Biochemist: The target is a DUF6979 family protein from Longimicrobium sp.: MINPKHAGSINEYGDVAIRAVEKIRSGAMVSPAAAWDEAAREVFPCRVHRQKKGCPRGAFLGLCDDGLVLDVPAGSYTRSIDNKAYALRAVELLRSDPNLAVQGRRALWNRVEAKAASHNSQMDVVLALHQNGLLKPR

The starting nanobody, numbered sequentially along its chain, is: QVQLVESGGGLVQAGGSLRLSCAASGSSFPLNAVGWYRQAPGKQRDFLAVIRPKDGKNYADSVKGRFTISRDNAKNTAYLQMNSLKVEDTAVYYCAAPPGLYSDDQYWGQGTQVTVSS

Computed backbone of the complex, before any changes:
């Protein structure tokens, strides 16, 4: 169920990302991976395949790796090279072209130009964090 | 499902001010990010400003300092305050919002004409 505190068309994986950050910022959890996994259980009760979807998780943890998530220390939280790269490129695009936040996840994904890869909720994570002020400013 | 309706356009003398409104209707979801754009005849649609739900704002360089974007979440409405208007600001002004959960298509208003006379 989408958290009513989050504006607009934030899908379930965006909600997982926001909840994960809030668990870390509140001090309830320290590990970004554990926070993501707990948030995913809350958003997808009894739907283990959705809880374990790797692409959005890799995007979230990749942003955390580089210290781009507010109040989450930089670290080494994921080995997903591709999903991290897509998320980082999306953040740079949103910083240089703020219009993309209004255009949505498909437009942002097209600008990331992840050639042979299909979009699989990575931009939902990035947009949810961006729209809710949970990414560090430049 | 969501309809965006711009209002507040009209004729104004150079140096004057107008306030545009973008009201969302037909949905219980609050407005997400809202962008303002304009299109002069024969030109591409230009980005002007965006406001995000947590008051993040960005402006195009051409309007920074003269235009102010704001929102009233209780009324599900965004605003563009335009000051120190120039003839070059003459255009149709549009608001837009990101796609819904099950679509990739942005929501657009029908547009409101702003004409700045010298």
């Amino acid at each position: 169920m989408i958290n009513p505190k989050h504006a607009g068309s934030i899908n379930e994986y965006g909600d997982v990302a926001i909840r994960a950050v809030e668990k870390i910022r509140s001090g309830a959890m320290v590990s970004p991976a554990a926070a993501w996994d707990e948030a995913a259980r809350e958003v997808f009760p009894c739907r283990v395949h959705r809880q374990k979807k790797g692409c959005p998780r890799g995007a979230f943890l990749g942003l955390c790796d580089d210290g781009l998530v507010l109040d989450v220390p930089a670290g080494s939280y994921t080995r997903s090279i591709d999903n991290k790269a897509y998320a980082l490129r999306a953040v740079e695009l949103l910083r240089s072209d703020p219009n993309l936040a209004v255009q949505g996840r498909r437009a942002l994904w097209n600008r990331v130009e992840a050639k042979a890869a299909s979009h699989n909720s990575q931009m939902d994570v990035v947009l949810a964090l961006h729209q809710n002020g949970l990414l560090k400013p430049r | 499902q969501v309809q965006l309706v711009e209002s507040g356009g009209g004729l104004v003398q150079a140096g004057g001010s107008l306030r545009l409104s973008c009201a969302a209707s037909g949905s219980s979801f609050p407005l997400n990010a809202v962008g303002w754009y304009r299109q002069a005849p024969g030109k591409q649609r230009d980005f002007l400003a965006v406001i995000r739900p947590k008051d993040g704002k960005n402006y195009a360089d051409s309007v920074k300092g003269r235009f102010t974007i704001s929102r009233d979440n209780a009324k599900n409405t965004a605003y563009l305050q335009m000051n120190s208007l120039k003839v070059e600001d003459t255009a149709v002004y549009y608001c837009a919002a990101p796609p819904g959960l099950y679509s990739d298509d942005q929501y657009w208003g029908q547009g409101t004409q702003v004409t700045v006379s010298s």

Where do they meet?

Structural biologist: At a mostly helical site. The binder's CDR3 reaches target S9, N11 and V102 through R106, its CDR2 lies against target P98 and H130 through N132, and its framework covers target N99. All structures and outcomes here are model predictions, untested by experiment.

Biochemist: What does Y102S do to the strength of the complex?

Structural biologist: Weakens it greatly, by prediction. This CDR3 tyrosine only grazes target R105, yet serine leaves no reliable pose. That faint contact doesn't explain the loss; the ring may support the loop.

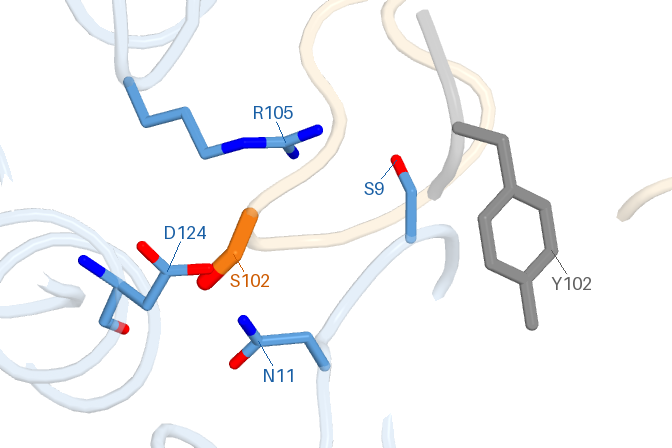
Y102S overlaid on the parent pose near target N11 and R105, with the old side chain gray, the new orange and target residues blue. Throughout, dashed lines are the polar contacts of just the one model drawn; the text follows the consensus of the predictions, so the two can differ.

Biochemist: Which direction does affinity move with S103D?

Structural biologist: Sharply downward in the model, with no convincing placement. Binder S103 makes a backbone hydrogen bond to target R105. Aspartate might seem suited to an arginine, but beside binder D104 its charge could distort CDR3.

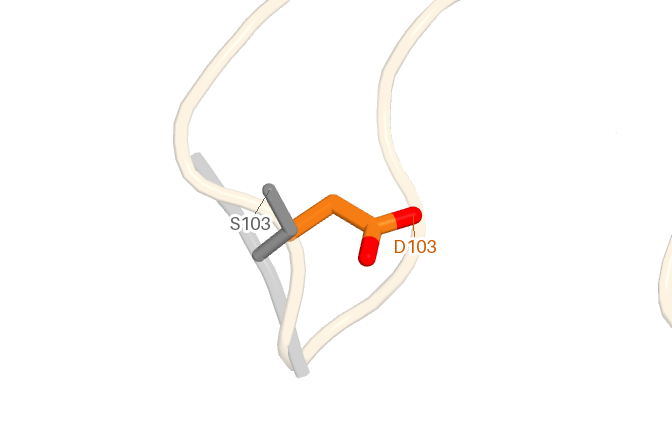
S103D overlaid on the parent pose, with no target residue close enough to draw.

Biochemist: P30S: keep or toss, binding-wise?

Structural biologist: Keep; predicted binding improves, and this becomes the parent sequence. Neither residue at this CDR1 position touches the target steadily, and binder S103 loses its bond to target R105, so contacts don't explain the gain. Removing proline may relax the loop.

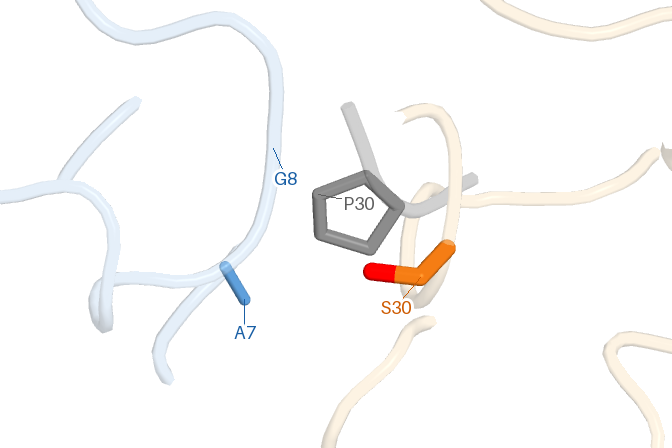
P30S near target A7 and G8.

Biochemist: What does G100Y do to the complex?

Structural biologist: It is predicted to weaken it severely. This CDR3 glycine brushes target S9 and R105, while the variant finds no dependable pose. There may be no room for a ring.

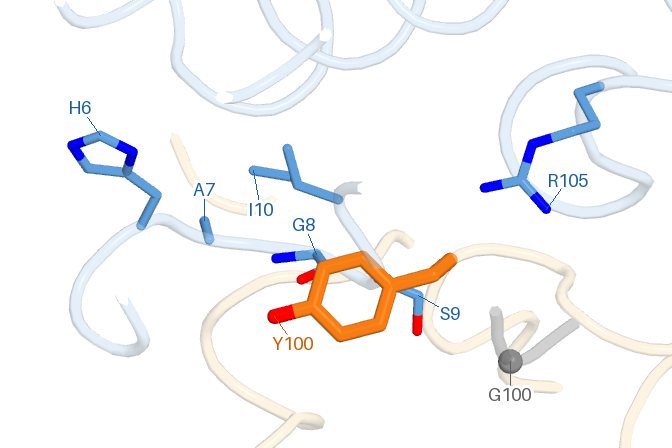
G100Y overlaid on the parent pose near target G8, S9 and R105.

Biochemist: Which way does affinity go with G100T?

Structural biologist: Far downward, as modelled, and the pose is again uncertain. Since even threonine fails, the position probably needs glycine's tiny size or backbone freedom.

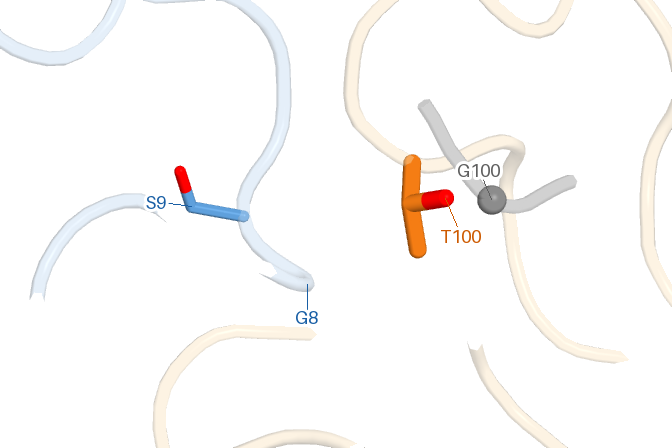
G100T near target G8 and S9.

Biochemist: Keep or toss N58L?

Structural biologist: Toss; computed binding is much worse. Binder N58, in CDR2, rests against target P98. Leucine could in principle suit a proline, but no clear pose emerges. Perhaps the amide's polarity or flat shape matters.

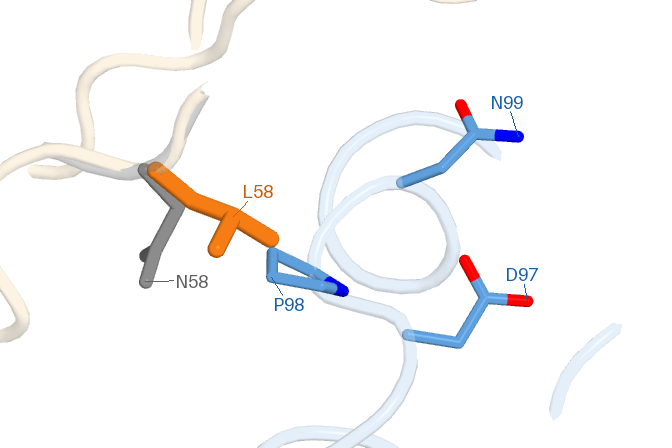
N58L overlaid on the parent pose near target D97, P98 and N99.

Biochemist: How does P53L affect the complex's strength?

Structural biologist: It strengthens it in the prediction and is carried forward. The CDR2 proline sits against target A7 and Q131. Leucine contacts target Q131 and N132 and adds a backbone-to-backbone hydrogen bond with Q131. Unlike proline, it has a backbone NH to donate, which may account for the gain.

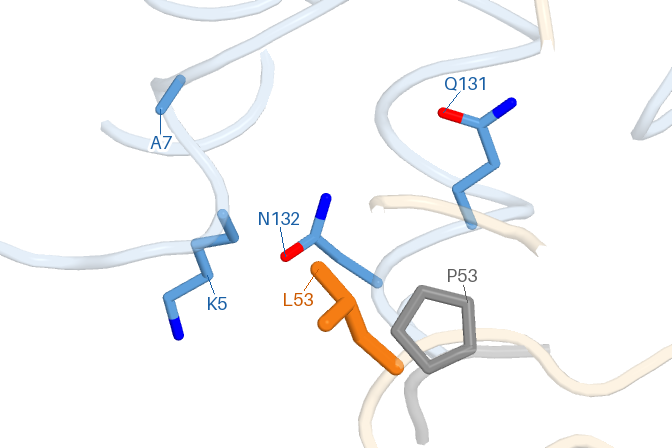
P53L near target A7, Q131 and N132.

Biochemist: Where does affinity move with L101K?

Structural biologist: Upward, by prediction, so the mutation joins the parent sequence. The CDR3 leucine simply lies against target N11. Lysine retains that contact, adds a backbone hydrogen bond to N11 and forms a salt bridge with target E12. A long, positive side chain seems to suit this polar, acidic patch.

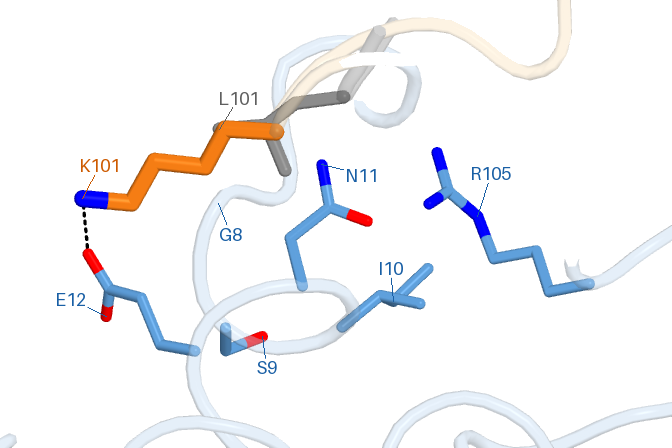
L101K near target N11 and E12.

Biochemist: A97G: keep or toss?

Structural biologist: Toss; modelled binding falls steeply, with no trustworthy pose. Binder A97 hardly reaches target V102, so I suspect glycine loosens the base of CDR3.

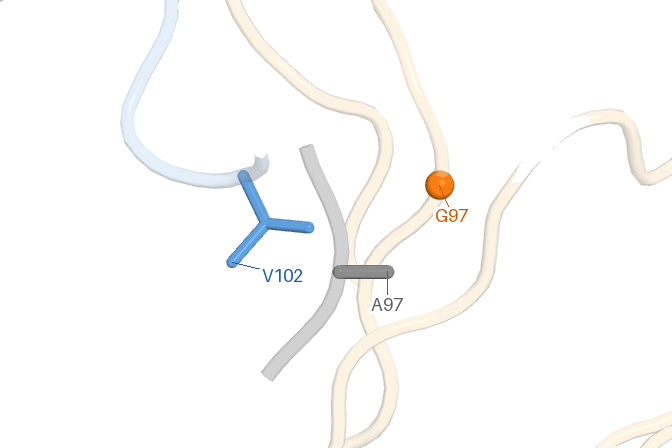
A97G near target V102.

Biochemist: What does R52K do to the complex?

Structural biologist: Weakens it, the model says. In CDR2, both residues hydrogen-bond to target H130 and lie against H130 and Q131, and binder K54 even gains contact with target N132. The contacts leave the decline unexplained, though arginine's broad, flat tip may fit better.

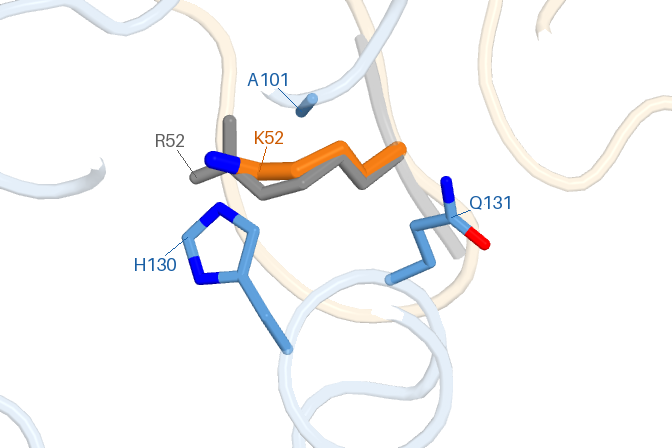
R52K near target H130 and Q131.

Biochemist: Which direction does affinity take with Y102R?

Structural biologist: Steeply downward in the prediction. In the current parent sequence, binder Y102 nestles against target H6 and G8. Arginine gives no settled pose, so length apparently cannot replace the ring.

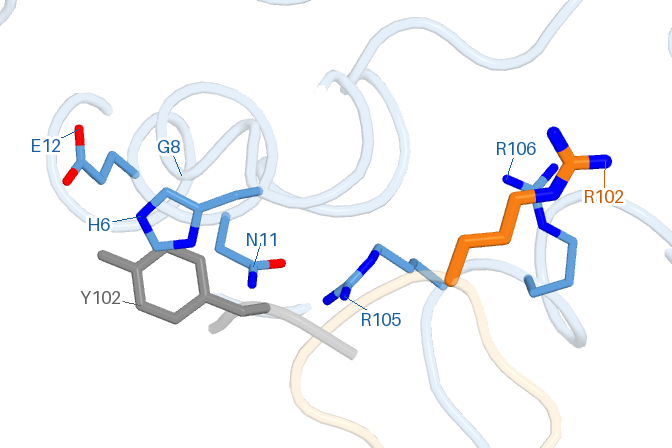
Y102R overlaid on the parent pose near target H6, G8 and R105.

Biochemist: Is Q106H one to keep or toss?

Structural biologist: Toss; expected binding is far poorer, and the placement is unreliable. This CDR3 glutamine hydrogen-bonds to the backbone of target V102 and leans on V102 and Q103. Histidine, shorter and stiffer, probably cannot reproduce that geometry.

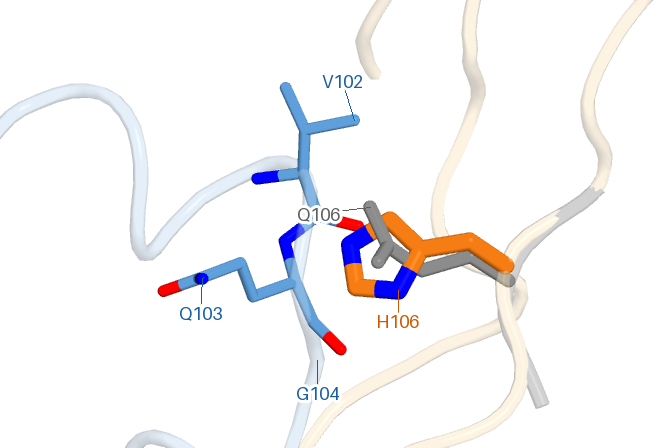
Q106H overlaid on the parent pose near target V102, Q103 and G104.

Biochemist: What happens to the complex with P99K?

Structural biologist: A large predicted weakening, with no credible pose. Binder P99 fits against target G104, which has no side chain and allows a close approach. Lysine may spoil both that fit and the rigidity of CDR3.

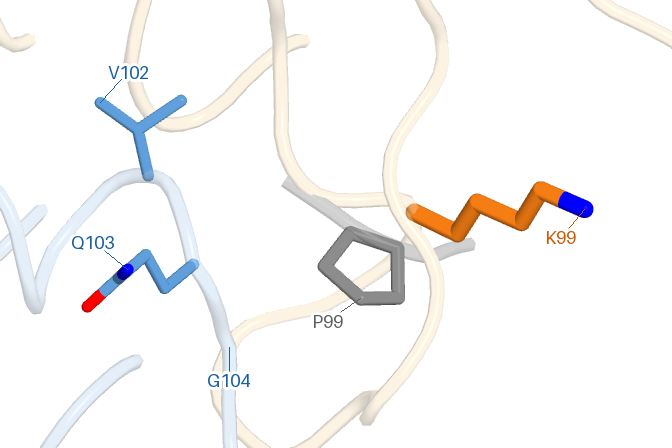
P99K overlaid on the parent pose near target Q103 and G104.

Biochemist: Which way does K101D move affinity?

Structural biologist: Far downward, as computed, and the binder has no definite position. Aspartate cannot replace lysine's salt bridge to target E12 and would likely repel it. That fits the order here: positive, then neutral, then negative.

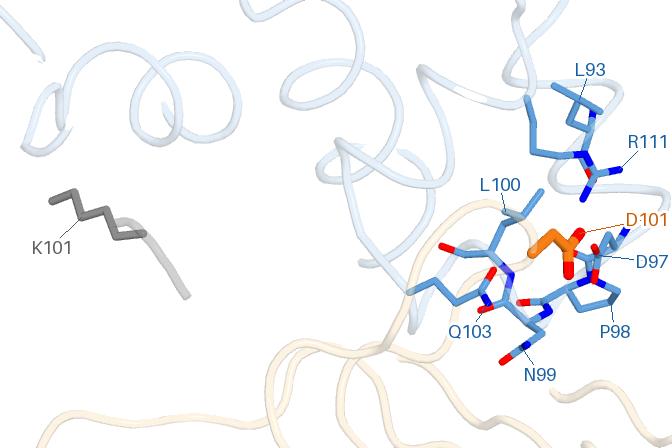
K101D overlaid on the parent pose, with target residues including D97, N99 and Q103.

Biochemist: Y102I: keep or toss?

Structural biologist: Toss; predicted binding drops heavily, without a secure pose. Isoleucine is hydrophobic but branched, unlike the flat ring against target H6 and G8. With serine and arginine also failing, tyrosine's shape or hydroxyl seems important.

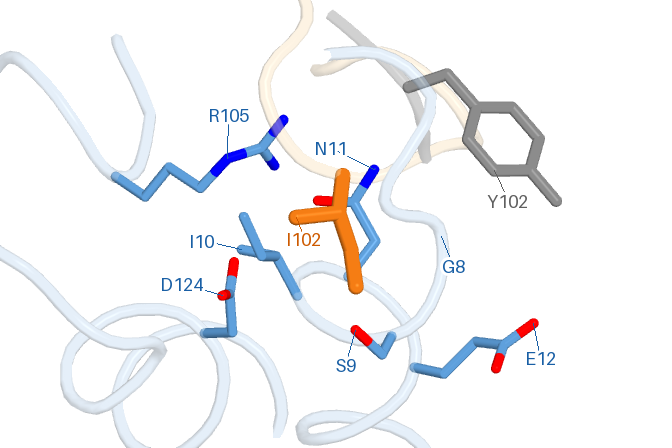
Y102I overlaid on the parent pose near target G8, N11 and R105.

Biochemist: Which design comes out best overall?

Structural biologist: P30S/P53L/L101K, predicted to bind far better than the start, with a confidently modelled interface: QVQLVESGGGLVQAGGSLRLSCAASGSSFSLNAVGWYRQAPGKQRDFLAVIRLKDGKNYADSVKGRFTISRDNAKNTAYLQMNSLKVEDTAVYYCAAPPGKYSDDQYWGQGTQVTVSS

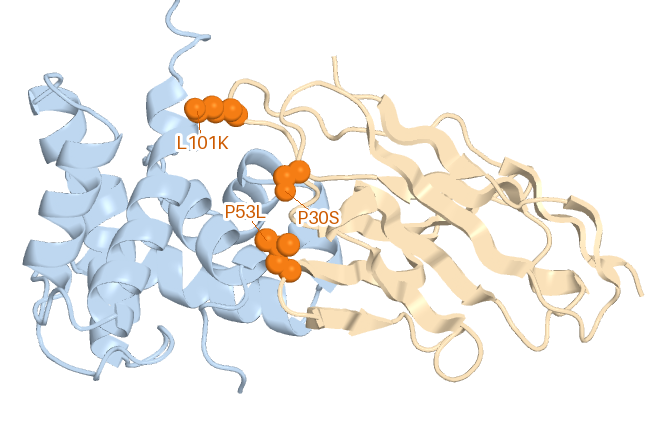
The final complex, with the target pale blue, the binder pale orange and the mutated side chains as orange spheres.

Biochemist: So what does this target want from a binder?

Structural biologist: In CDR3, the predictions favor a positive side chain at 101 for target E12, tyrosine at 102 against target H6 and G8, and glutamine at 106 for the backbone of target V102. They favor keeping binder A97, P99, G100 and S103, the last two making backbone hydrogen bonds to target R105 in the final model.

In CDR2, they favor arginine at 52 for target H130, leucine over proline at 53 beside target Q131, and asparagine at 58 against target P98. In CDR1, serine at 30 is preferred to proline. Binder D104 pairs with target R105 and R106, and binder Y37 and F47 cover target N99, though these three are never varied.

The changes to avoid, on these predictions, are negative charge at binder 101 or 103, added bulk at 100, loss of the ring at 102, and substitutions likely to loosen CDR3.